# Mutating a minibinder against a beta-1,3-N-acetylglucosaminyltransferase family protein

The target was a beta-1,3-N-acetylglucosaminyltransferase family protein from Asteraceae, possibly a single domain of it.

Target sequence: METIMKHICLLIFICLVCRDVYSQDFNLSIRQEQTATPREWDVTLENTSPCVILNAYLDCKGFQSHREINPKVILKQGDVCIVNDGQRMNPSDSLHFIYAWETQFAFKLLNQSIACS

Starting binder, the first reference: NNFHHVHLSFAQRMMIYRIISFLKSLRRKSELVINAAKKFDSEGARKFIEDLEELYEVLDKIIKILKEFVEENQ

The predicted pose of the binder on its target:
């Protein structure tokens, strides 16, 4: 009984991961979730593909934060945010920042260049 | 190195990187909860923090093993 349940849980986990594998989206992953503090959001920027992201830029028009953000993670220059200080992101590289505002900001990838091998 | 003779296909590397991404999301969540919980001064919070720190360390080790495996076999 316990062994069967452990195998079922593992199969469910594998199925969930396999759904993502069939996606051939090589774009920089942008995820947000609210932290334990109200009006704070944890943003994760991640390369979840086997390809190298050579550079990436976000549409940051209207982005504001009461909380300082490490400019090496994202740097707002006008309406554009430079990701990772303009440096590449290898597979599995991830960056995190927290911002504070009255409302959640909808970050969008503006463009990126990739190299797959 | 038990895996140095294995060649991983692009699809297999994709799957491993997505598993790594999931594990990293769990590690990040544990880190955020740890940091929030450290603001409370109680015995219950201390034990909870210790359990989460153990989870973080286990996830960190698994992530490093998977990254080494995929990088050594591409």
């Amino acid at each position: 009984m316990e062994t069967i349940m452990k195998h079922i849980c593992l199969l469910i986990f594998i199925c969930l991961v396999c759904r993502d594998v069939y996606s051939q989206d090589f774009n920089l992953s942008i995820r947000q979730e609210q932290t334990a503090t109200p009006r704070e959001w944890d943003v994760t920027l991640e390369n979840t593909s086997p390809c190298v992201i050579l550079n990436a830029y976000l549409d940051c028009k209207g982005f504001q934060s009461h909380r300082e953000i490490n400019p090496k993670v994202i740097l707002k220059q006008g309406d554009v945010c430079i990701v990772n200080d303009g440096q590449r992101m290898n597979p599995s590289d991830s960056l995190h920042f927290i911002y504070a505002w009255e409302t959640q900001f909808a970050f969008k990838l503006l463009n990126q260049s990739i190299a797959c091998s | 190195n038990n895996f140095h003779h294995v060649h991983l296909s692009f699809a297999q590397r994709m799957m491993i990187y997505r598993i790594i991404s999931f594990l990293k999301s769990l590690r990040r969540k544990s880190e955020l909860v740890i940091n929030a919980a450290k603001k409370f001064d109680s015995e219950g919070a201390r034990k909870f923090i210790e359990d989460l720190e153990e989870l973080y360390e286990v996830l960190d080790k698994i992530i490093k093993i998977l990254k080494e495996f995929v990088e050594e076999n591409q």

All structures and changes in binding described here were computed, and none was measured.

## 1. Arg13Met/Ser21Thr

Arg13Met/Ser21Thr was expected to hurt badly, and the variant could not be placed reliably on the target. In the reference's first helix, Arg13 lay against target Pro50 and hydrogen-bonded to the Ser117 backbone, while Ser21 bonded to target Glu46 beside Thr48. Methionine cannot donate a hydrogen bond, and threonine's extra methyl may have crowded its site. Either could have been responsible.

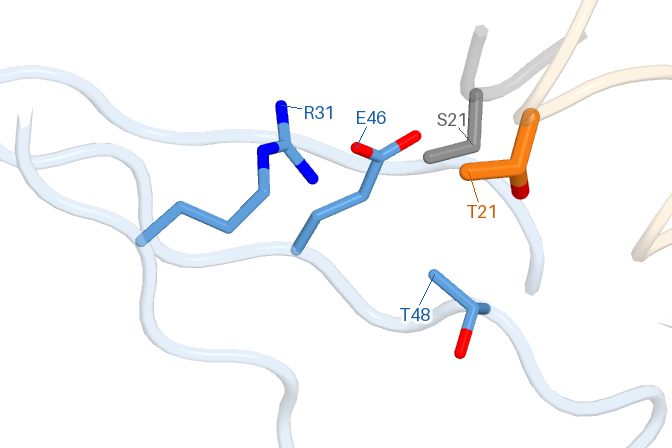
Ser21Thr near target Arg31, Glu46 and Thr48, with the old side chain gray, the new one orange and target residues blue. The close-ups each come from a single predicted structure, whose polar contacts are dashed; the text follows the consensus of the predictions, so the two can differ.

## 2. Ala11Leu/Arg13Met/Met14Gln/Lys24Val

These mutations gave a large predicted loss and no dependable pose. Binder Ala11 had only grazed target Val21, but Met14 had nestled against Val21, Phe26 and Pro50, a greasy patch probably less suited to glutamine. Valine could not reproduce binder Lys24's hydrogen bonds to target Ser94 and the Ser92 backbone, and Arg13's donor group was gone too.

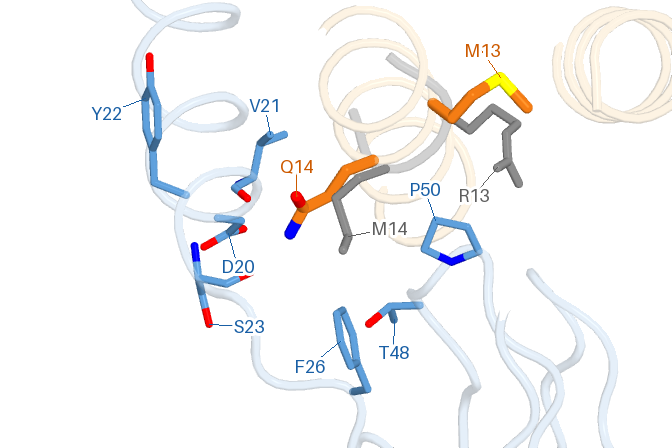
Met14Gln and Arg13Met, overlaid on the reference pose, near target Val21, Phe26 and Pro50.

## 3. Arg28Pro/Leu32Ile

Arg28Pro/Leu32Ile was far inferior by the score, with its binding position left uncertain. Binder Arg28 had formed a salt bridge with target Asp42 and rested on His96, and binder Leu32 had also touched Asp42. Proline removes the charge and disrupts helices, making it a likelier cause than the conservative isoleucine.

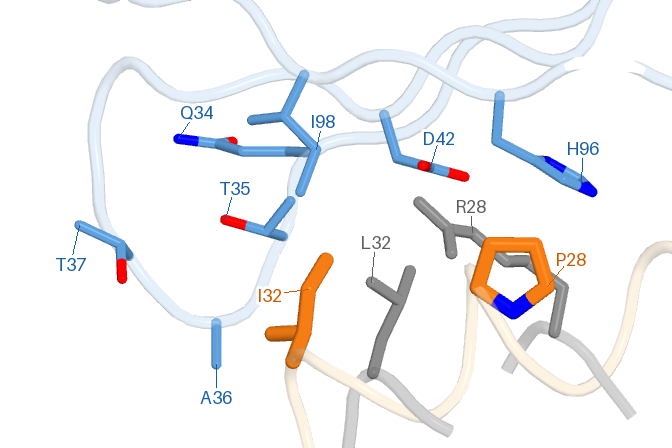
Arg28Pro and Leu32Ile, overlaid on the reference pose, near target Thr35, Asp42 and His96.

## 4. Phe22Tyr/Lys24Asp

This variant was expected to be a much weaker binder, and no convincing complex emerged. Binder Phe22 had leaned on target Phe13, and tyrosine added a hydroxyl to that nonpolar contact. Aspartate was perhaps the harsher change: it cannot donate Lys24's hydrogen bonds to target Ser92 and Ser94, and it brings negative charge near Glu46.

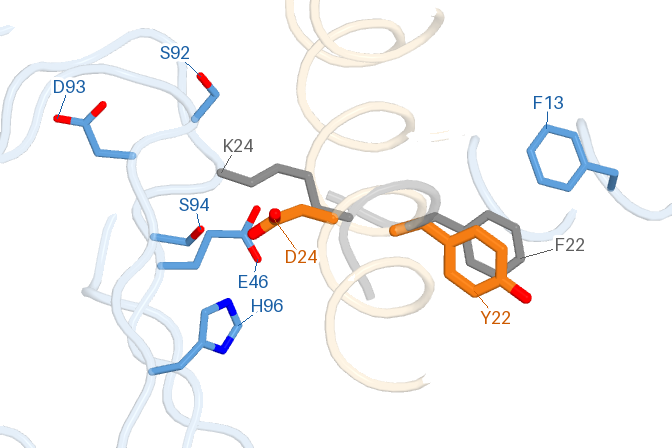
Lys24Asp and Phe22Tyr, overlaid on the reference pose, near target Phe13, Glu46, Ser92 and Ser94.

## 5. Arg13Asp/Arg18Met

A large predicted loss followed Arg13Asp/Arg18Met, along with an unresolved pose. Binder Arg18 had lain against target Asp20 and Thr48, hydrogen-bonding to both backbones and to the Thr48 side chain. Methionine offered only the packing. Aspartate at binder position 13 may also have been repelled by the carboxylate of Ser117, which ends the modelled target chain.

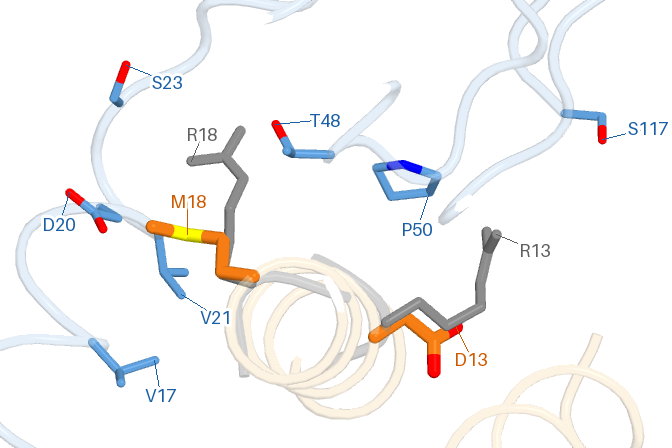
Arg18Met and Arg13Asp, overlaid on the reference pose, near target Asp20, Thr48, Pro50 and Ser117.

## 6. Arg18Val/Phe22Ala

Shortening these side chains was expected to hurt severely, and the model settled on no trustworthy arrangement. Valine lacked binder Arg18's reach and its donors for target Asp20 and Thr48. Alanine removed the ring that had met target Phe13. The two effects could not be separated.

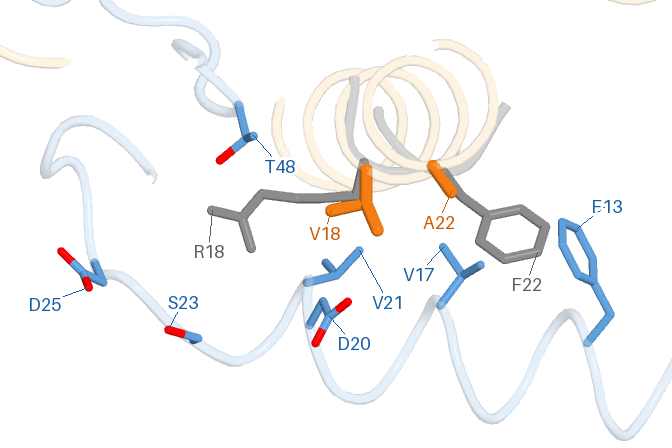
Arg18Val and Phe22Ala, overlaid on the reference pose, near target Phe13, Asp20 and Thr48.

## 7. Met14Tyr/Leu32His

Met14Tyr/Leu32His gave a predicted gain and became the reference. Binder Tyr14 kept methionine's contacts with target Val21, Phe26 and Pro50, extended to Asp20 and Gln24, and hydrogen-bonded to the Asp25 backbone. A ring tipped with a hydroxyl seemed to suit this nonpolar patch with a polar rim. Where leucine had merely touched target Asp42, His32 added a hydrogen bond to it and reached Glu33 and Thr35. Either mutation could have supplied the benefit.

Elsewhere, binder Arg18 traded its backbone hydrogen bonds for a salt bridge with target Asp20. Binder Ser21 gained a hydrogen bond to target Arg31, and binder Lys39 gained one to the target's Ala36 backbone.

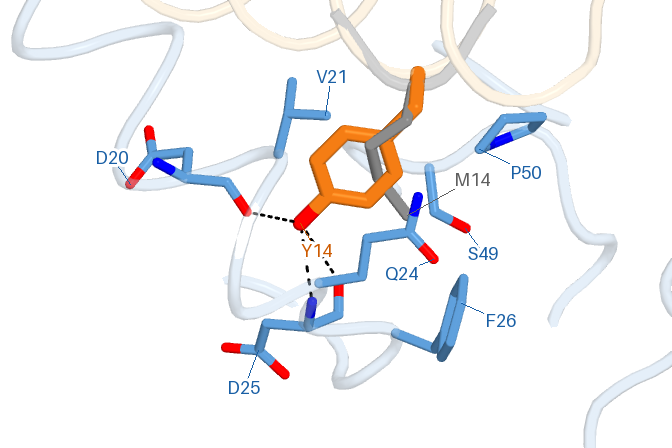
Met14Tyr among target Asp20, Val21, Gln24, Asp25, Phe26 and Pro50.

## 8. Phe10Ile/His32Tyr

By the score, this variant was far inferior to the new reference. Binder Ile10 still met target Phe26 and Pro50 but lost phenylalanine's contact with Cys51. Tyr32 kept the hydrogen bond to target Asp42 without histidine's surrounding packing. The bonds from binder Ser21 to target Arg31 and from binder Lys39 to target Ala36 also disappeared, suggesting a looser fit along the helix.

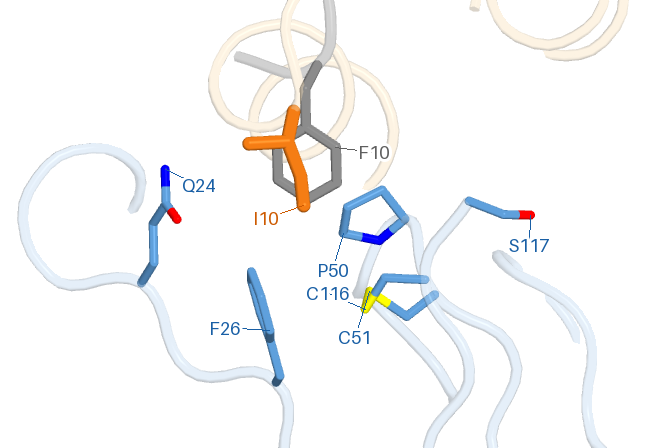
Phe10Ile beside target Phe26, Pro50 and Cys51.

## 9. Arg18Leu/Arg28Asn

Arg18Leu/Arg28Asn was expected to hurt greatly, and its placement was unreliable. The binder gave up salt bridges from Arg18 to target Asp20 and from Arg28 to target Asp42. Leucine also could not hydrogen-bond to Thr48, and asparagine was probably too short to cover His96.

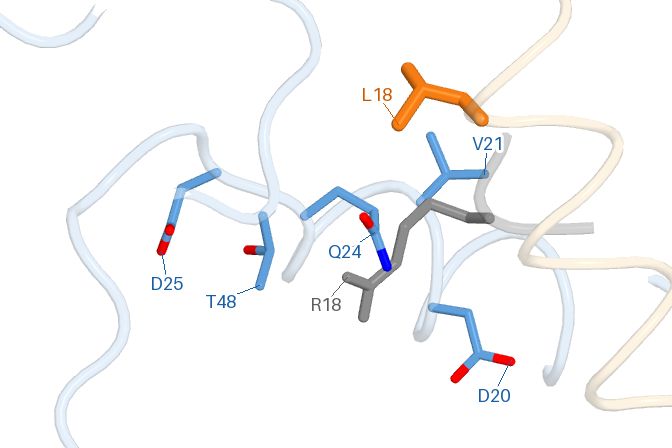
Arg18Leu near target Asp20, Val21 and Thr48.

## 10. Arg13Met/Tyr14Ser/Phe22Leu/Arg28His

The result was a large predicted loss without a credible pose. Serine removed binder Tyr14's ring from target Phe26 and Pro50, methionine removed Arg13's donor for target Ser117, and the mostly neutral histidine was a poor substitute for Arg28 opposite target Asp42. Binder Phe22 no longer made a persistent contact in the reference, so its replacement probably mattered least.

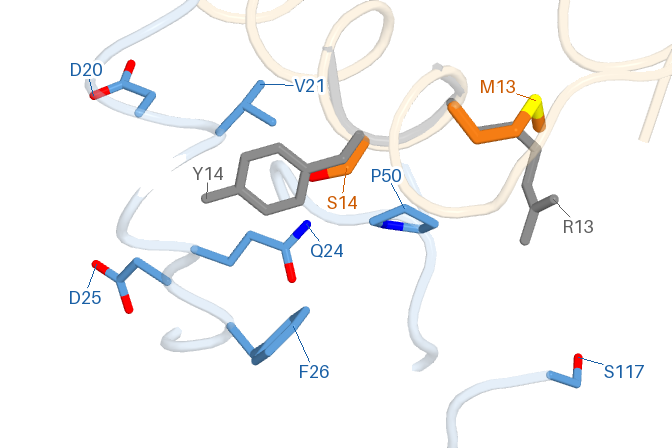
Tyr14Ser and Arg13Met, overlaid on the reference pose, near target Asp25, Phe26, Pro50 and Ser117.

## 11. Arg18Leu/Lys39Glu

This pair was expected to give a weaker binder, though the variant still docked. Binder Leu18 touched target Val17 in place of arginine's polar contacts with Asp20 and Thr48, and Glu39 lost lysine's bond to the target's Ala36 backbone. Binder Tyr14 gained target Ser49 but left Gln24, Tyr17 left Ser49, and Arg13 came off Pro50. Since Arg18Leu allowed a pose here, Arg28Asn probably contributed to the heavier loss in variant 9.

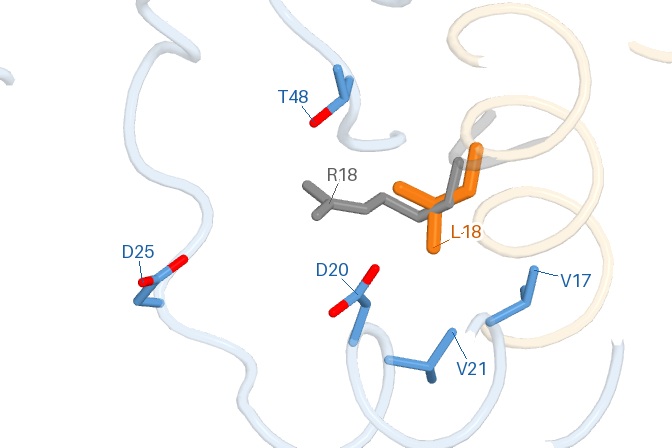
Arg18Leu near target Val17, Asp20 and Thr48.

## 12. Tyr14Ile/Arg28Leu/Lys29Arg/Lys67Gln

These mutations were far inferior by the score and left the pose in doubt. Isoleucine lacked binder Tyr14's broad ring and its hydroxyl for target Asp25, and leucine could not pair with Asp42 as Arg28 had. The other changes looked milder. Arginine preserved binder Lys29's charge opposite target Glu33, and Lys67, on the second helix, had only brushed target Ser92.

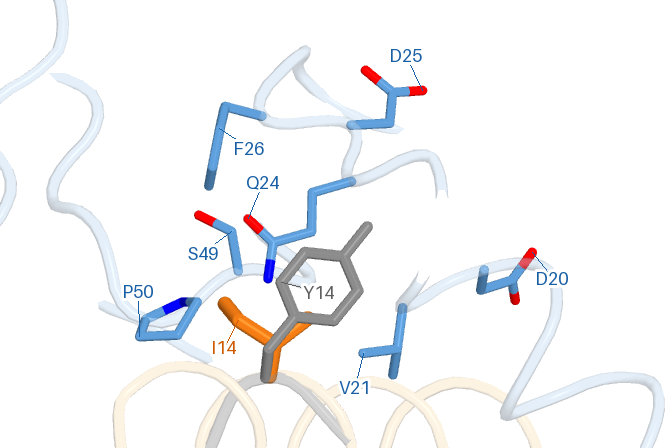
Tyr14Ile, overlaid on the reference pose, near target Gln24, Asp25, Phe26 and Pro50.

## 13. Phe10Asp/Arg18Leu

Phe10Asp/Arg18Leu was expected to be a far weaker binder, with no well-defined docking. Leucine again removed binder Arg18's polar contacts, but it had allowed a pose in variant 11. Suspicion therefore fell on aspartate, which put a charge where binder Phe10 had covered the nonpolar surface of target Phe26, Pro50 and Cys51.

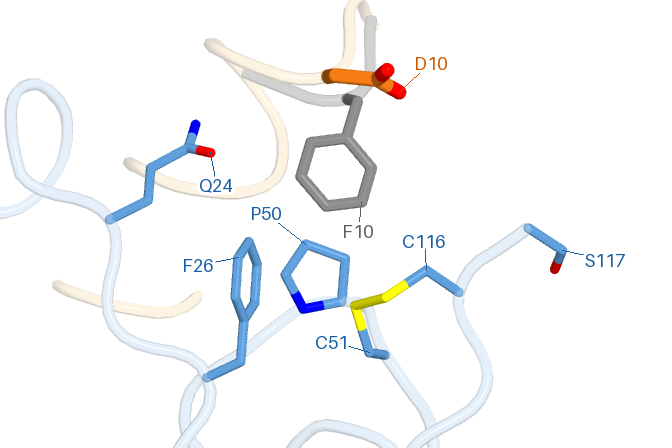
Phe10Asp, overlaid on the reference pose, near target Phe26, Pro50 and Cys51.

## 14. Lys29Arg/Asn35Asp

Lys29Arg/Asn35Asp was expected to help, and both mutations were carried forward. Binder Arg29 kept the salt bridge to target Glu33, though not lysine's packing against it. Binder position 35 only skimmed target Ala36 before and after. Arginine's broad charged group may have paired better with glutamate, but the contacts did not explain the gain.

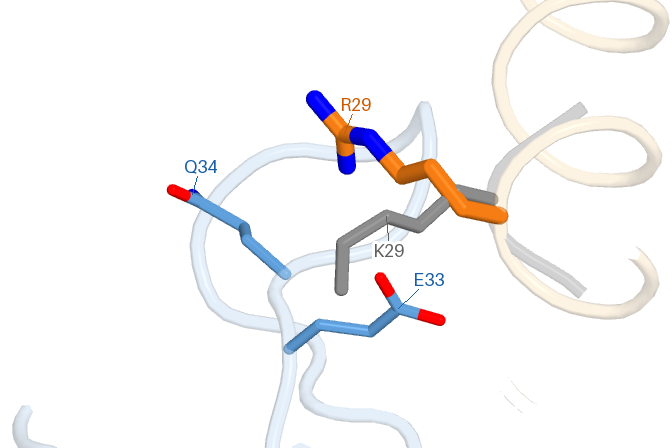
Lys29Arg beside target Glu33 and Gln34.

## 15. Arg18Gln/Phe40Ser/Phe48Leu/Glu53Arg

This variant was superior by the score and replaced the reference. Binder Gln18 gave up arginine's salt bridge to target Asp20 and hydrogen-bonded to the Thr48 backbone, something methionine, valine and leucine side chains cannot do. Binder Tyr14 exchanged target Val21 for Ser49.

Binder position 40, in a loop, and positions 48 and 53, in the second helix, made no lasting target contact before or after. They may have affected the binder's own fold. The contacts gave no clear reason for the gain, but they indicated that the Asp20 salt bridge was dispensable.

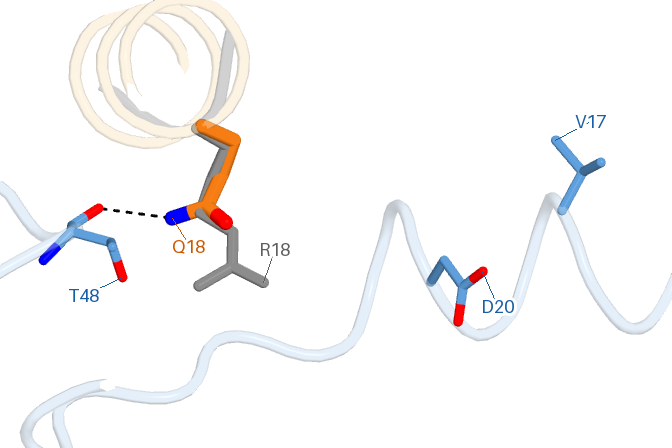
Arg18Gln near target Val17, Asp20 and Thr48.

## 16. Phe10Met/Ser21Tyr

Phe10Met/Ser21Tyr brought a large predicted loss, and the binder could not be positioned with confidence. Binder Ser21 had fitted against target Thr48 while bonding to Arg31 and Glu46, a site probably too tight for tyrosine. Methionine kept position 10 nonpolar but lacked the flat ring that had covered target Phe26, Pro50 and Cys51.

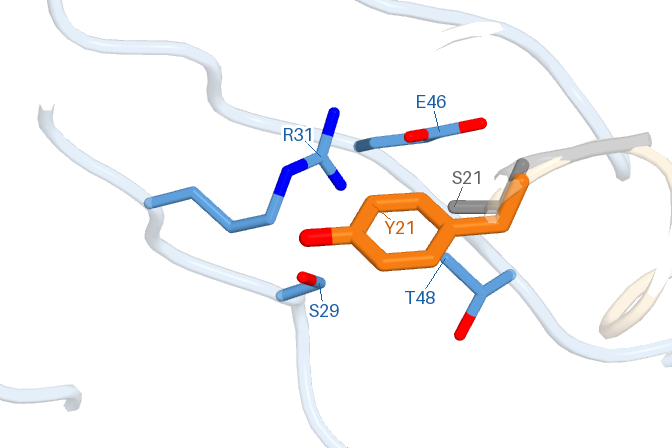
Ser21Tyr, overlaid on the reference pose, near target Arg31, Glu46 and Thr48.

## 17. Tyr14His/Tyr17Ile

Replacing these tyrosines was expected to hurt substantially, and the binder shifted on the target. His14 retained target Phe26 and Pro50 but lost Gln24, Ser49 and the Asp25 hydrogen bond. Binder Tyr17 had spanned target Ser49, Pro50, Pro91 and Ser92, whereas Ile17 held no stable contact. Binder Arg13 also let go of target Pro50 and Ser117, and Gln18 lost its bond to Thr48. The rings may have braced this whole stretch.

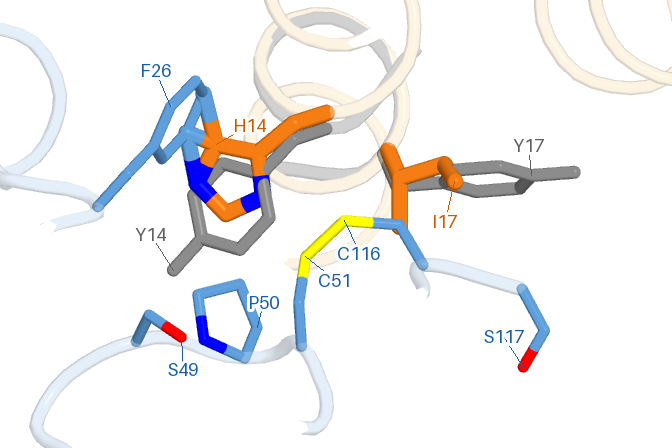
Tyr14His and Tyr17Ile, with the earlier binder overlaid on the new pose, near target Phe26, Ser49 and Pro50.

## The final design and what the target favored

Variant 15 was the best overall, with a confidently modelled interface and a large predicted gain over the start. It carried Met14Tyr/Arg18Gln/Lys29Arg/Leu32His/Asn35Asp/Phe40Ser/Phe48Leu/Glu53Arg.

Final sequence: NNFHHVHLSFAQRYMIYQIISFLKSLRRRSEHVIDAAKKSDSEGARKLIEDLRELYEVLDKIIKILKEFVEENQ

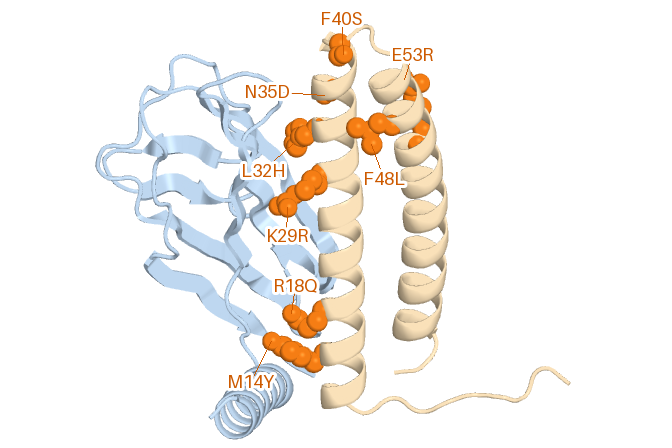
The final complex, with the target pale blue, the binder pale orange and side chains that differ from the start as orange spheres.

Mutations always came in groups, so preferences at single positions remained inferences. The predictions favored a first helix with aromatic rings around target Pro50: Phe10 toward Phe26 and Cys51, Tyr14 toward Phe26 and the Asp25 backbone, and Tyr17 toward Pro91 and Ser92. Beside them, binder Arg13 bonded to the target's Ser117 backbone.

In the middle of the helix, they favored a hydrogen-bond donor such as glutamine at position 18 for target Thr48, and a small serine at 21 for Arg31 and Glu46. Binder Lys24 ended with a salt bridge to target Glu46 alongside its bonds to Ser92 and Ser94. Farther along, the target's acidic strands suited binder Arg28 and His32 at Asp42 and Arg29 at Glu33, while binder Lys39 reached the Ala36 backbone.

The predictions argued against giving up the ring at binder position 10 or the tyrosines at 14 and 17, making 18 nonpolar, enlarging 21, or removing the positive charge at 13, 24 or 28.